# Fitting a minibinder to a DUF1493 protein

The target is a DUF1493 domain-containing protein from Burkholderiaceae, possibly one domain of the full protein.

Target sequence: MDKLWPEVEAFVRKEAGVSARKLITPLTSLEDDLDITGDDAGEFMVRFFEHFRIEVGDYDFNRYFLTEGSGVALLFTMFSKKRRESLKRVPLTVGMLVNAVRLKRWDSSQIELLHDT

The starting design is a helical minibinder of 94 residues.

Starting sequence: GYKNSPEENEAMAVYLARFDRLLDLLYEKKMAYLYELLERGEDPDDVNAEIIRYRRAYRRARKLFSILKEAYKNGEISYEQALAFMFYIRKLLQ

Folding the sequences together gives this model.
Amino acid sequence: MDKLWPEVEAFVRKEAGVSARKLITPLTSLEDDLDITGDDAGEFMVRFFEHFRIEVGDYDFNRYFLTEGSGVALLFTMFSKKRRESLKRVPLTVGMLVNAVRLKRWDSSQIELLHDT
Amino acid sequence: GYKNSPEENEAMAVYLARFDRLLDLLYEKKMAYLYELLERGEDPDDVNAEIIRYRRAYRRARKLFSILKEAYKNGEISYEQALAFMFYIRKLLQ
């Protein structure tokens, strides 16, 4: 655990553009706290799986992130907090990223269960 | 759908063109400032983090602006909604 955290934290800070002064914890949410959503989340996760050599497993983008459309609905989703909250998915946290690195594959039930501890 | 008046459409065309230039200006000024900080040796890890964050915000603003222009053209949003969305898109680059 201790060796994995610094590597994952450094990856997140670099890829998400997070100041060294901002606290990142296992509960930090990629979408809610780091504003990584839509197409940005897709690119982030591809780089994450490649960097740490993680098998994709049962990873399902739509379980964690809102899919960006190309129509007017995206305007209302991005600028209405009430609408974003009504469409909220399972949070993907930095702790879950550490779990995926440890397991070397995305197994959503294990990743999400270990996150709660 | 919305049936925007010819007067609204003429005004909107001006606002859209001005907003397009504003997004470029905001991005260029922000990047010039951040690269100046890097040149002076200002905390490079934090400056690079802000460069990454701002580029992401700019890409998102540009995608939303593109959608806004098409939505107005197609009558999917009103004149007033288009003005409001441009205001909110600008705030992404604050």

All structures and effects described here are computed, not measured.

The binder lays its second helix across the target, with Asp46, Ala49 and Ile52 against the target's Gly17–Ala20 loop. Further along, the binder's Arg56, Arg59, Arg60 and Lys63 face an acidic patch formed by target Asp35, Asp39, Asp40 and Glu68. Beyond them, binder Leu64, Ile67, Leu68 and part of the third helix cover a hydrophobic stretch of the target, from Val72 to Phe79.

Each mutant is made from, and compared with, the best design so far. Swaps are always in the binder.

## 1. Ala71Ser

The Ala71Ser mutant is predicted to bind about as well as the starting design, which is retained. Both side chains rest against target Val72 from the second helix. Serine is nearly as small as alanine, and its hydroxyl appears to be tolerated without finding a partner.

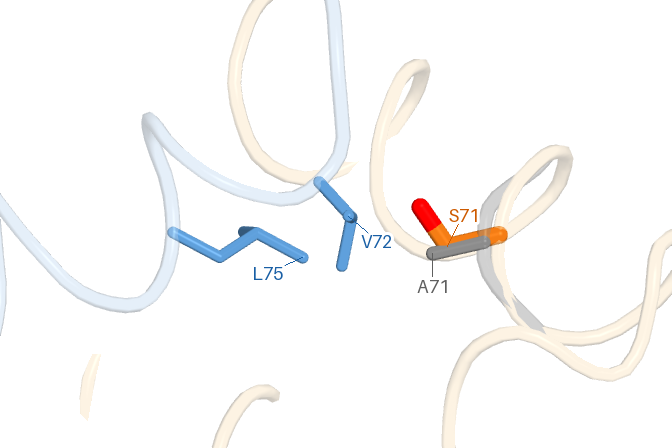
Ala71Ser beside target Val72 and Leu75, with the old side chain gray, the new one orange and the target's residues blue. Only one of the repeated predictions is pictured each time, with dashes for its possible hydrogen bonds; the discussion ignores those that don't recur across predictions.

## 2. Arg56Glu

The model suggests that Arg56Glu leaves affinity far lower, and the swap is dropped. The arginine hydrogen-bonds to the backbone of target Ala16 and Leu34 and lies against Ile36 and Asp40. The mutant cannot be placed reliably on the target. Glutamate cannot donate those hydrogen bonds, and its charge is probably repelled by the acidic patch.

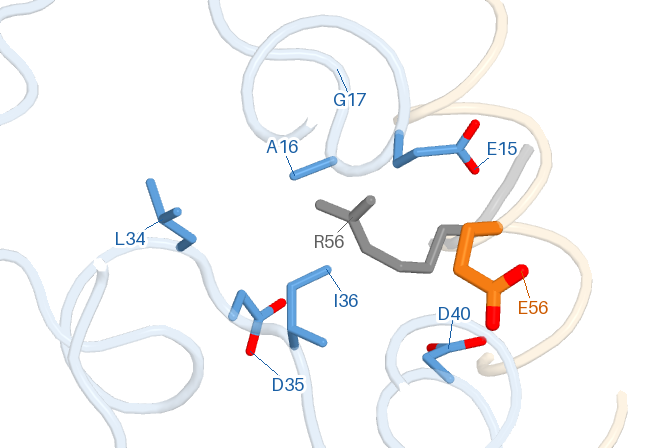
Arg56Glu, overlaid on the earlier design's pose, near target Ala16, Leu34, Ile36 and Asp40.

## 3. Ile67His

Ile67His is a predicted setback and is not kept. Isoleucine, in the second helix, sits against target Ser70, Leu74 and Leu75. Histidine preserves these contacts and adds a backbone hydrogen bond to Gly71. That bond may not repay the cost of burying a polar ring beside leucines.

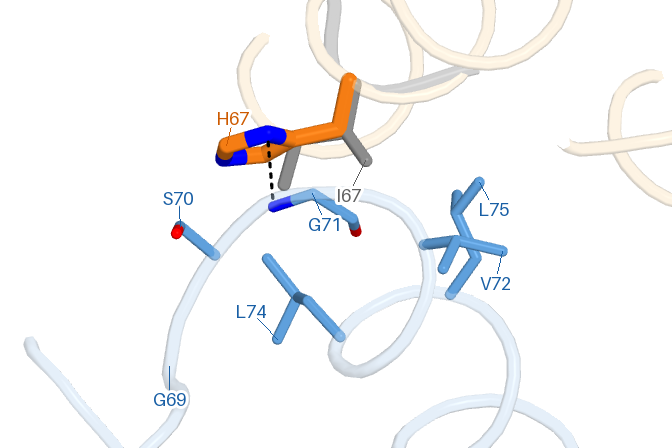
Ile67His among target Ser70, Gly71, Leu74 and Leu75.

## 4. Tyr88Lys

The Tyr88Lys mutant is predicted to be a stronger binder and becomes the best design so far. Old and new side chains both reach from the third helix to target Phe79, so the contacts do not explain the gain. Lysine's hydrocarbon stem can lie against a ring, and its charge may suit a target with an acidic patch.

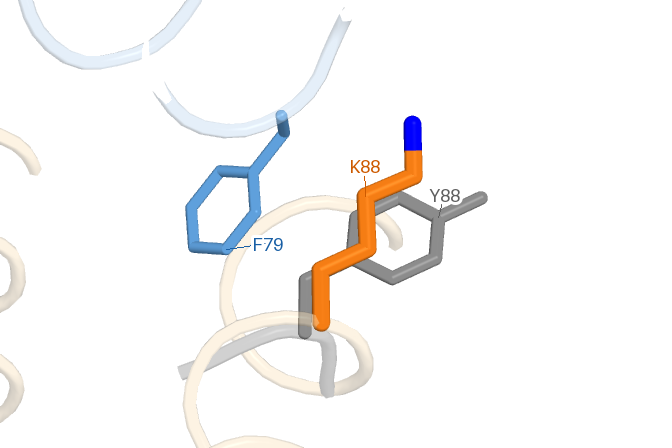
Tyr88Lys next to target Phe79.

## 5. Gln94Glu

Modelled affinity stays about where it was with Gln94Glu, which is left behind. This is the binder's last residue, and neither side chain makes lasting contact with the target. An added negative charge seems to matter little here.

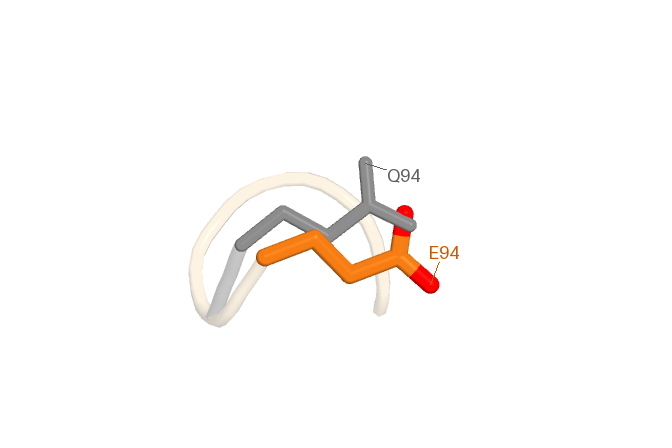
Gln94Glu, with no target residue close enough to be shown.

## 6. Lys63Arg

Lys63Arg is a step backward in the prediction, so lysine stays. It forms salt bridges with target Asp39 and Glu68 and leans on Leu74. Arginine keeps only the link to Glu68, and binder Arg56 loses touch with target Ile36. Positive charge alone is apparently insufficient: the broader arginine head may fit poorly between these acids.

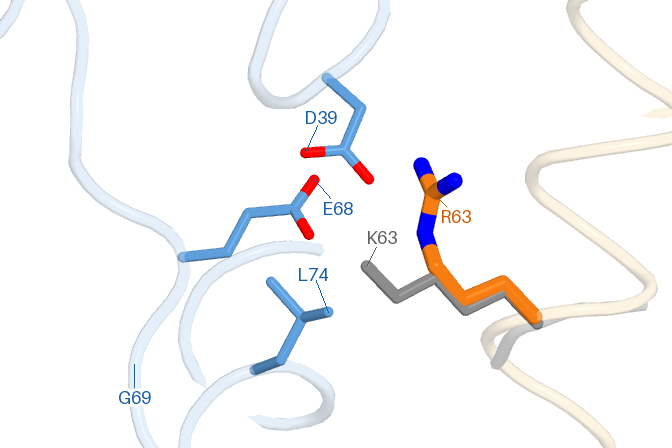
Lys63Arg with target Asp39, Glu68 and Leu74.

## 7. Lys63Leu

The Lys63Leu mutant is expected to bind more weakly and is discarded. Leucine forms no salt bridges and only grazes target Glu68 and Leu74. Binder Arg60 gains a hydrogen bond to target Thr37, while Arg56 again leaves Ile36. Both swaps at position 63 give up target Asp39, which suggests that this pairing matters.

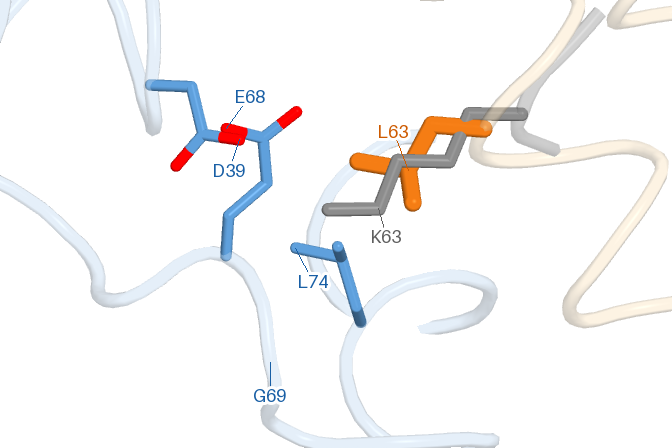
Lys63Leu with target Asp39, Glu68 and Leu74.

## 8. Arg60Met

The model puts affinity far lower after Arg60Met, and arginine is retained. It forms salt bridges with target Asp35 and Asp40, hydrogen-bonds to the Asp35 backbone and rests on Met78. Methionine merely brushes Thr37 and Met78. Binder Asp46 settles against target Ala20, but binder Arg56, Leu68 and Ile77 each lose packing. Removing this charge probably loosens the wider interface.

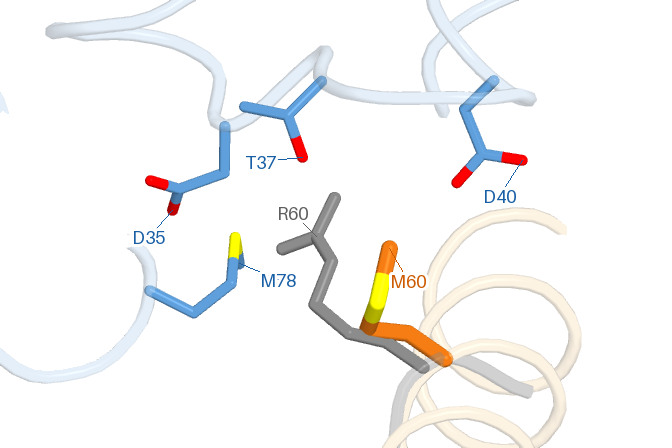
Arg60Met near target Asp35, Thr37, Asp40 and Met78.

## 9. Glu76Trp

Glu76Trp amounts to a computed loss and is set aside. From the loop after the second helix, both glutamate and tryptophan touch target Val72. The large ring finds no new partner, and the contacts leave the decline unexplained.

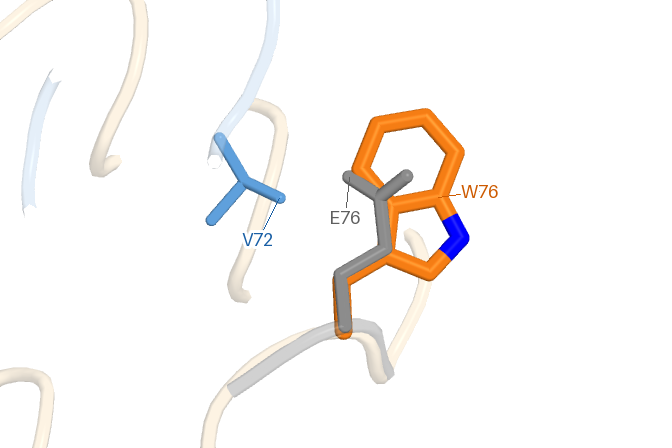
Glu76Trp beside target Val72.

## 10. Arg53Ser

The Arg53Ser mutant is a roughly equivalent binder in the model and is not adopted. Arginine, in the second helix, only skims target Gly17, and serine skims Ala16 and Gly17, so there seems little to lose. Binder Arg56 also parts from target Ile36, suggesting that this contact alone is not decisive.

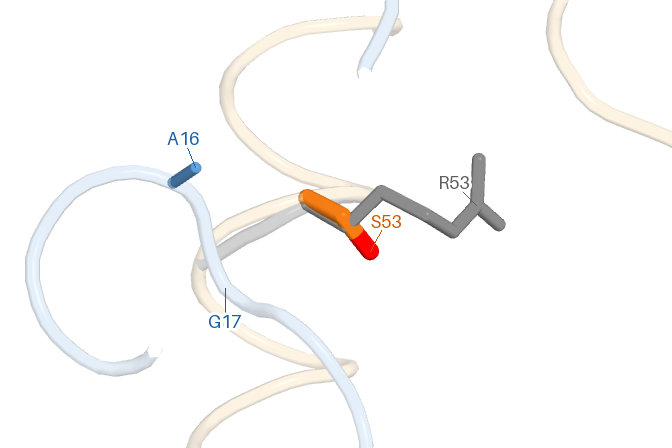
Arg53Ser near target Ala16 and Gly17.

## 11. Asp46Glu and Ile52Val

The model suggests that Asp46Glu with Ile52Val raises affinity, and both are carried forward. Glutamate keeps aspartate's hydrogen bond to the backbone of target Ala20, adds packing and a hydrogen bond with Ser19, and forms a salt bridge with Arg21. Valine retains isoleucine's contact with target Gly17 and also meets Ala16. Glutamate's longer reach is a plausible benefit, but neither swap is tested alone.

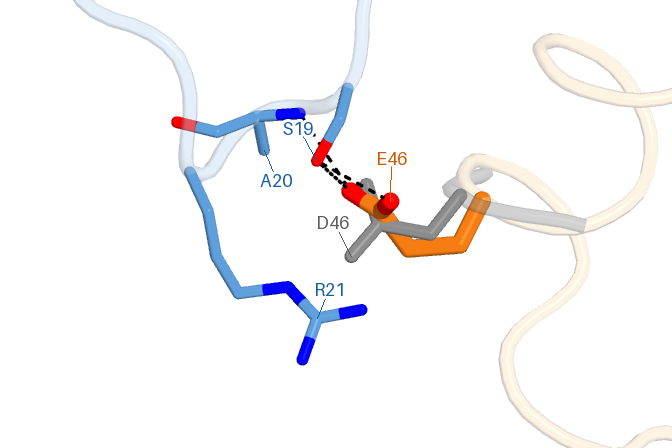
Asp46Glu with target Ser19, Ala20 and Arg21.

## 12. Leu37Arg

Leu37Arg is a predicted improvement and joins the best design so far. Neither residue, in the first helix, holds a contact with the target. However, binder Arg53 now lies against target Gly17 and hydrogen-bonds to its backbone, while binder Arg56 gains a backbone hydrogen bond to target Asp35. The effect is presumably indirect, through a small shift in seating or a more favorable overall charge.

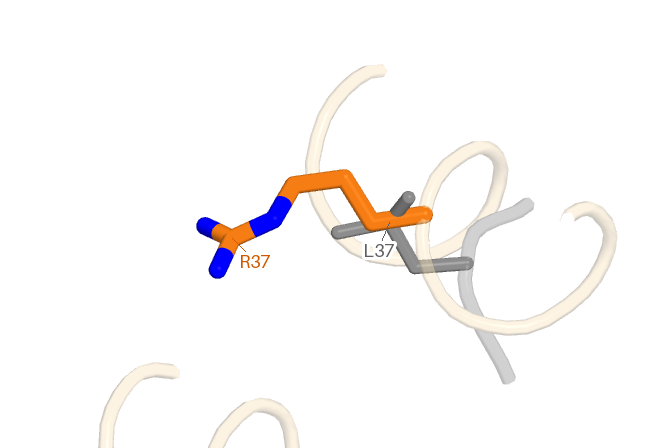
Leu37Arg, with no target residue near enough to be drawn.

## 13. Glu46Leu and Arg53Tyr

The mutant with Glu46Leu and Arg53Tyr is predicted to be a much weaker binder, and neither swap is kept. Leucine touches target Ala20 but cannot make glutamate's hydrogen bonds to Ser19 and Ala20. Tyrosine stays against target Gly17, trading the backbone hydrogen bond there for a hydrogen bond to Asp35. Binder Arg56 loses a salt bridge with that same aspartate, as well as contact with Ile36. Either swap, or both, could be responsible.

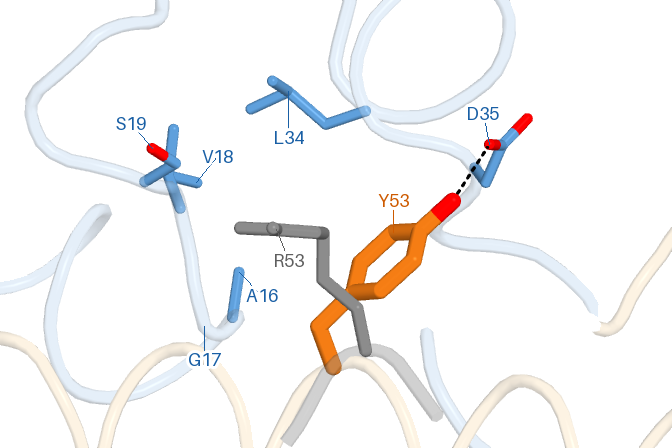
Arg53Tyr near target Gly17 and Asp35.

## 14. Glu76Gln

Computed affinity is essentially unchanged by Glu76Gln, so glutamate remains. Glutamine touches target Val72 just as glutamate does. The charge looks dispensable, and tryptophan's earlier penalty may therefore reflect its bulk or hydrophobicity.

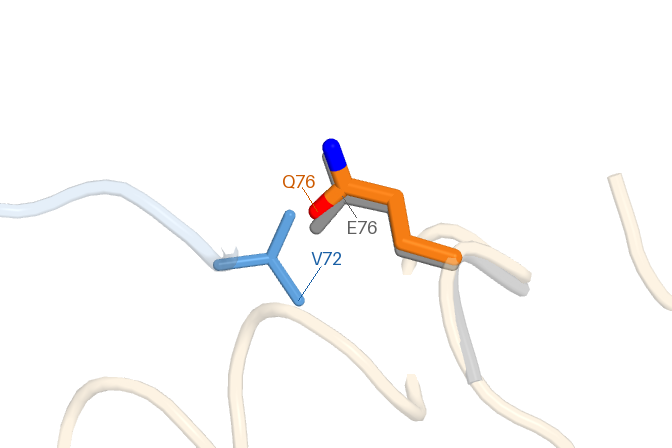
Glu76Gln beside target Val72.

## 15. Ile67Val

Ile67Val is a neutral change in the prediction and is not taken up. The shorter valine holds on to target Ser70 and Leu75 but no longer reaches Leu74. Considered alongside histidine, this suggests that aliphatic character matters more here than exact length.

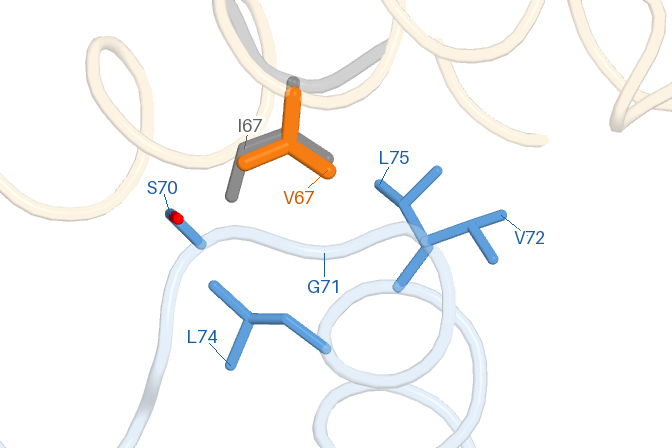
Ile67Val among target Ser70, Leu74 and Leu75.

## 16. Glu46Asn and Arg60Asn

The mutant combining Glu46Asn and Arg60Asn is expected to bind far more weakly and is rejected. The model finds no dependable placement for it. Short, neutral asparagines replace the glutamate that grips target Ser19 and Ala20 and the arginine that pairs with Asp35 and Asp40. The result agrees with Arg60Met, although each swap's share is unknown.

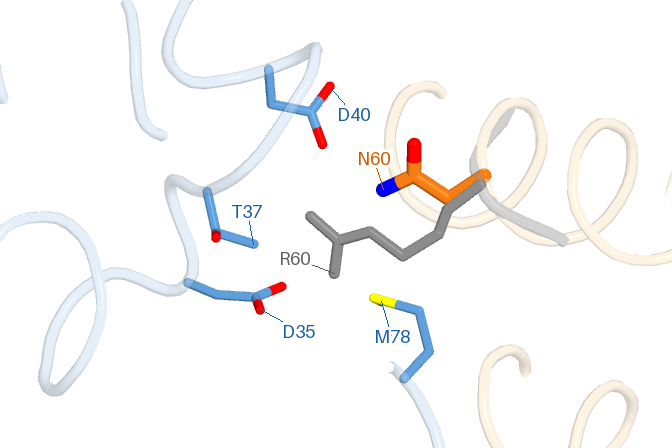
Arg60Asn, overlaid on the earlier design's pose, near target Asp35, Asp40 and Met78.

## 17. Arg56Asn and Leu64Glu

The model suggests a steep fall in affinity for Arg56Asn with Leu64Glu, and both are dropped. How this mutant would sit is uncertain. Asparagine probably cannot span arginine's target partners, including Ala16, Leu34 and Asp35. Glutamate puts a charge where leucine nestles among target Leu74, Leu75, Met78 and Phe79. Either change could be costly.

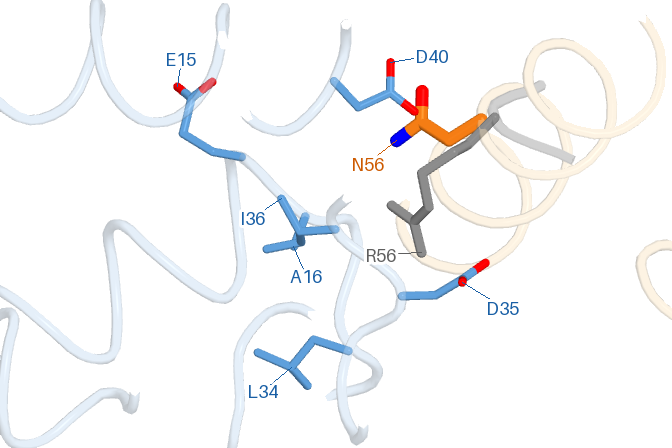
Arg56Asn near target Ala16, Leu34, Asp35 and Asp40.

## 18. Arg60Met and Glu76Asp

Arg60Met with Glu76Asp is a large predicted setback and is not retained. Methionine touches target Met78 but gives up arginine's bonds to Asp35 and Asp40, while aspartate keeps glutamate's contact with Val72. Binder Ile67 gains target Gly71, but binder Arg56 loses its hold on Asp35 and Ile36. Since Arg60Met was very costly alone, it is the likelier cause.

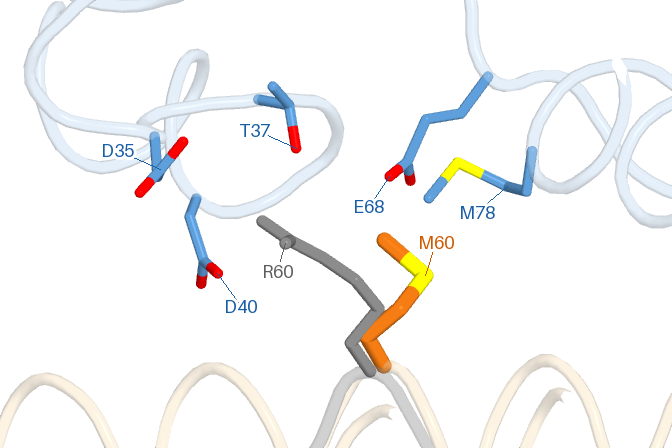
Arg60Met near target Asp35, Asp40 and Met78.

## The final design

The best design overall is mutant 12, carrying Leu37Arg, Asp46Glu, Ile52Val and Tyr88Lys. It is predicted to bind far better than the starting design, and its interface is modelled with confidence.

Final sequence: GYKNSPEENEAMAVYLARFDRLLDLLYEKKMAYLYERLERGEDPDEVNAEIVRYRRAYRRARKLFSILKEAYKNGEISYEQALAFMFKIRKLLQ

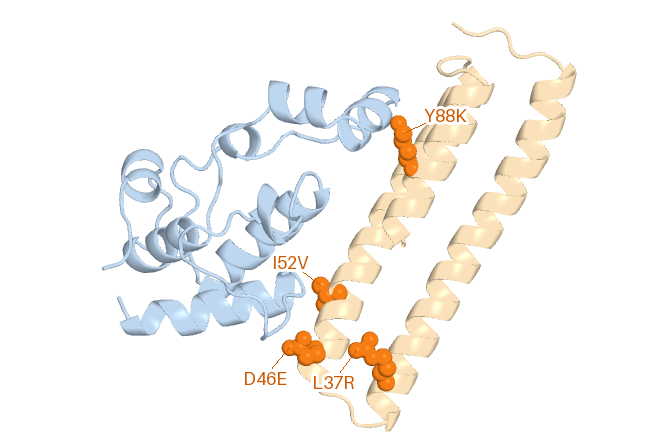
The final complex, with the target pale blue, the binder pale orange and the side chains that differ from the start as orange spheres.

## What this target wants

Above all, the predictions favor arginine at binder positions 56 and 60, where long, positive hydrogen-bond donors reach the target's backbone and the acids Asp35 and Asp40. Every mutant lacking either arginine fares far worse. At position 63 they favor lysine, set between target Asp39 and Glu68, over both arginine and leucine.

On the target's hydrophobic stretch, the predictions favor isoleucine or valine at binder position 67. Binder Leu64, Leu68, Phe85, Ile89 and Leu92 complete that cover, though none is tested alone. Lysine is preferred to tyrosine at 88, and arginine to leucine at 37, away from the interface. Against the target's Ala16–Arg21 segment, Glu46 and Val52 are favored as a pair.

Binder positions 71, 76 and 94 accept conservative swaps. The changes to avoid, according to the model, are removing positive charge opposite the acidic patch, placing histidine against the target's leucines, and adding tryptophan at binder position 76.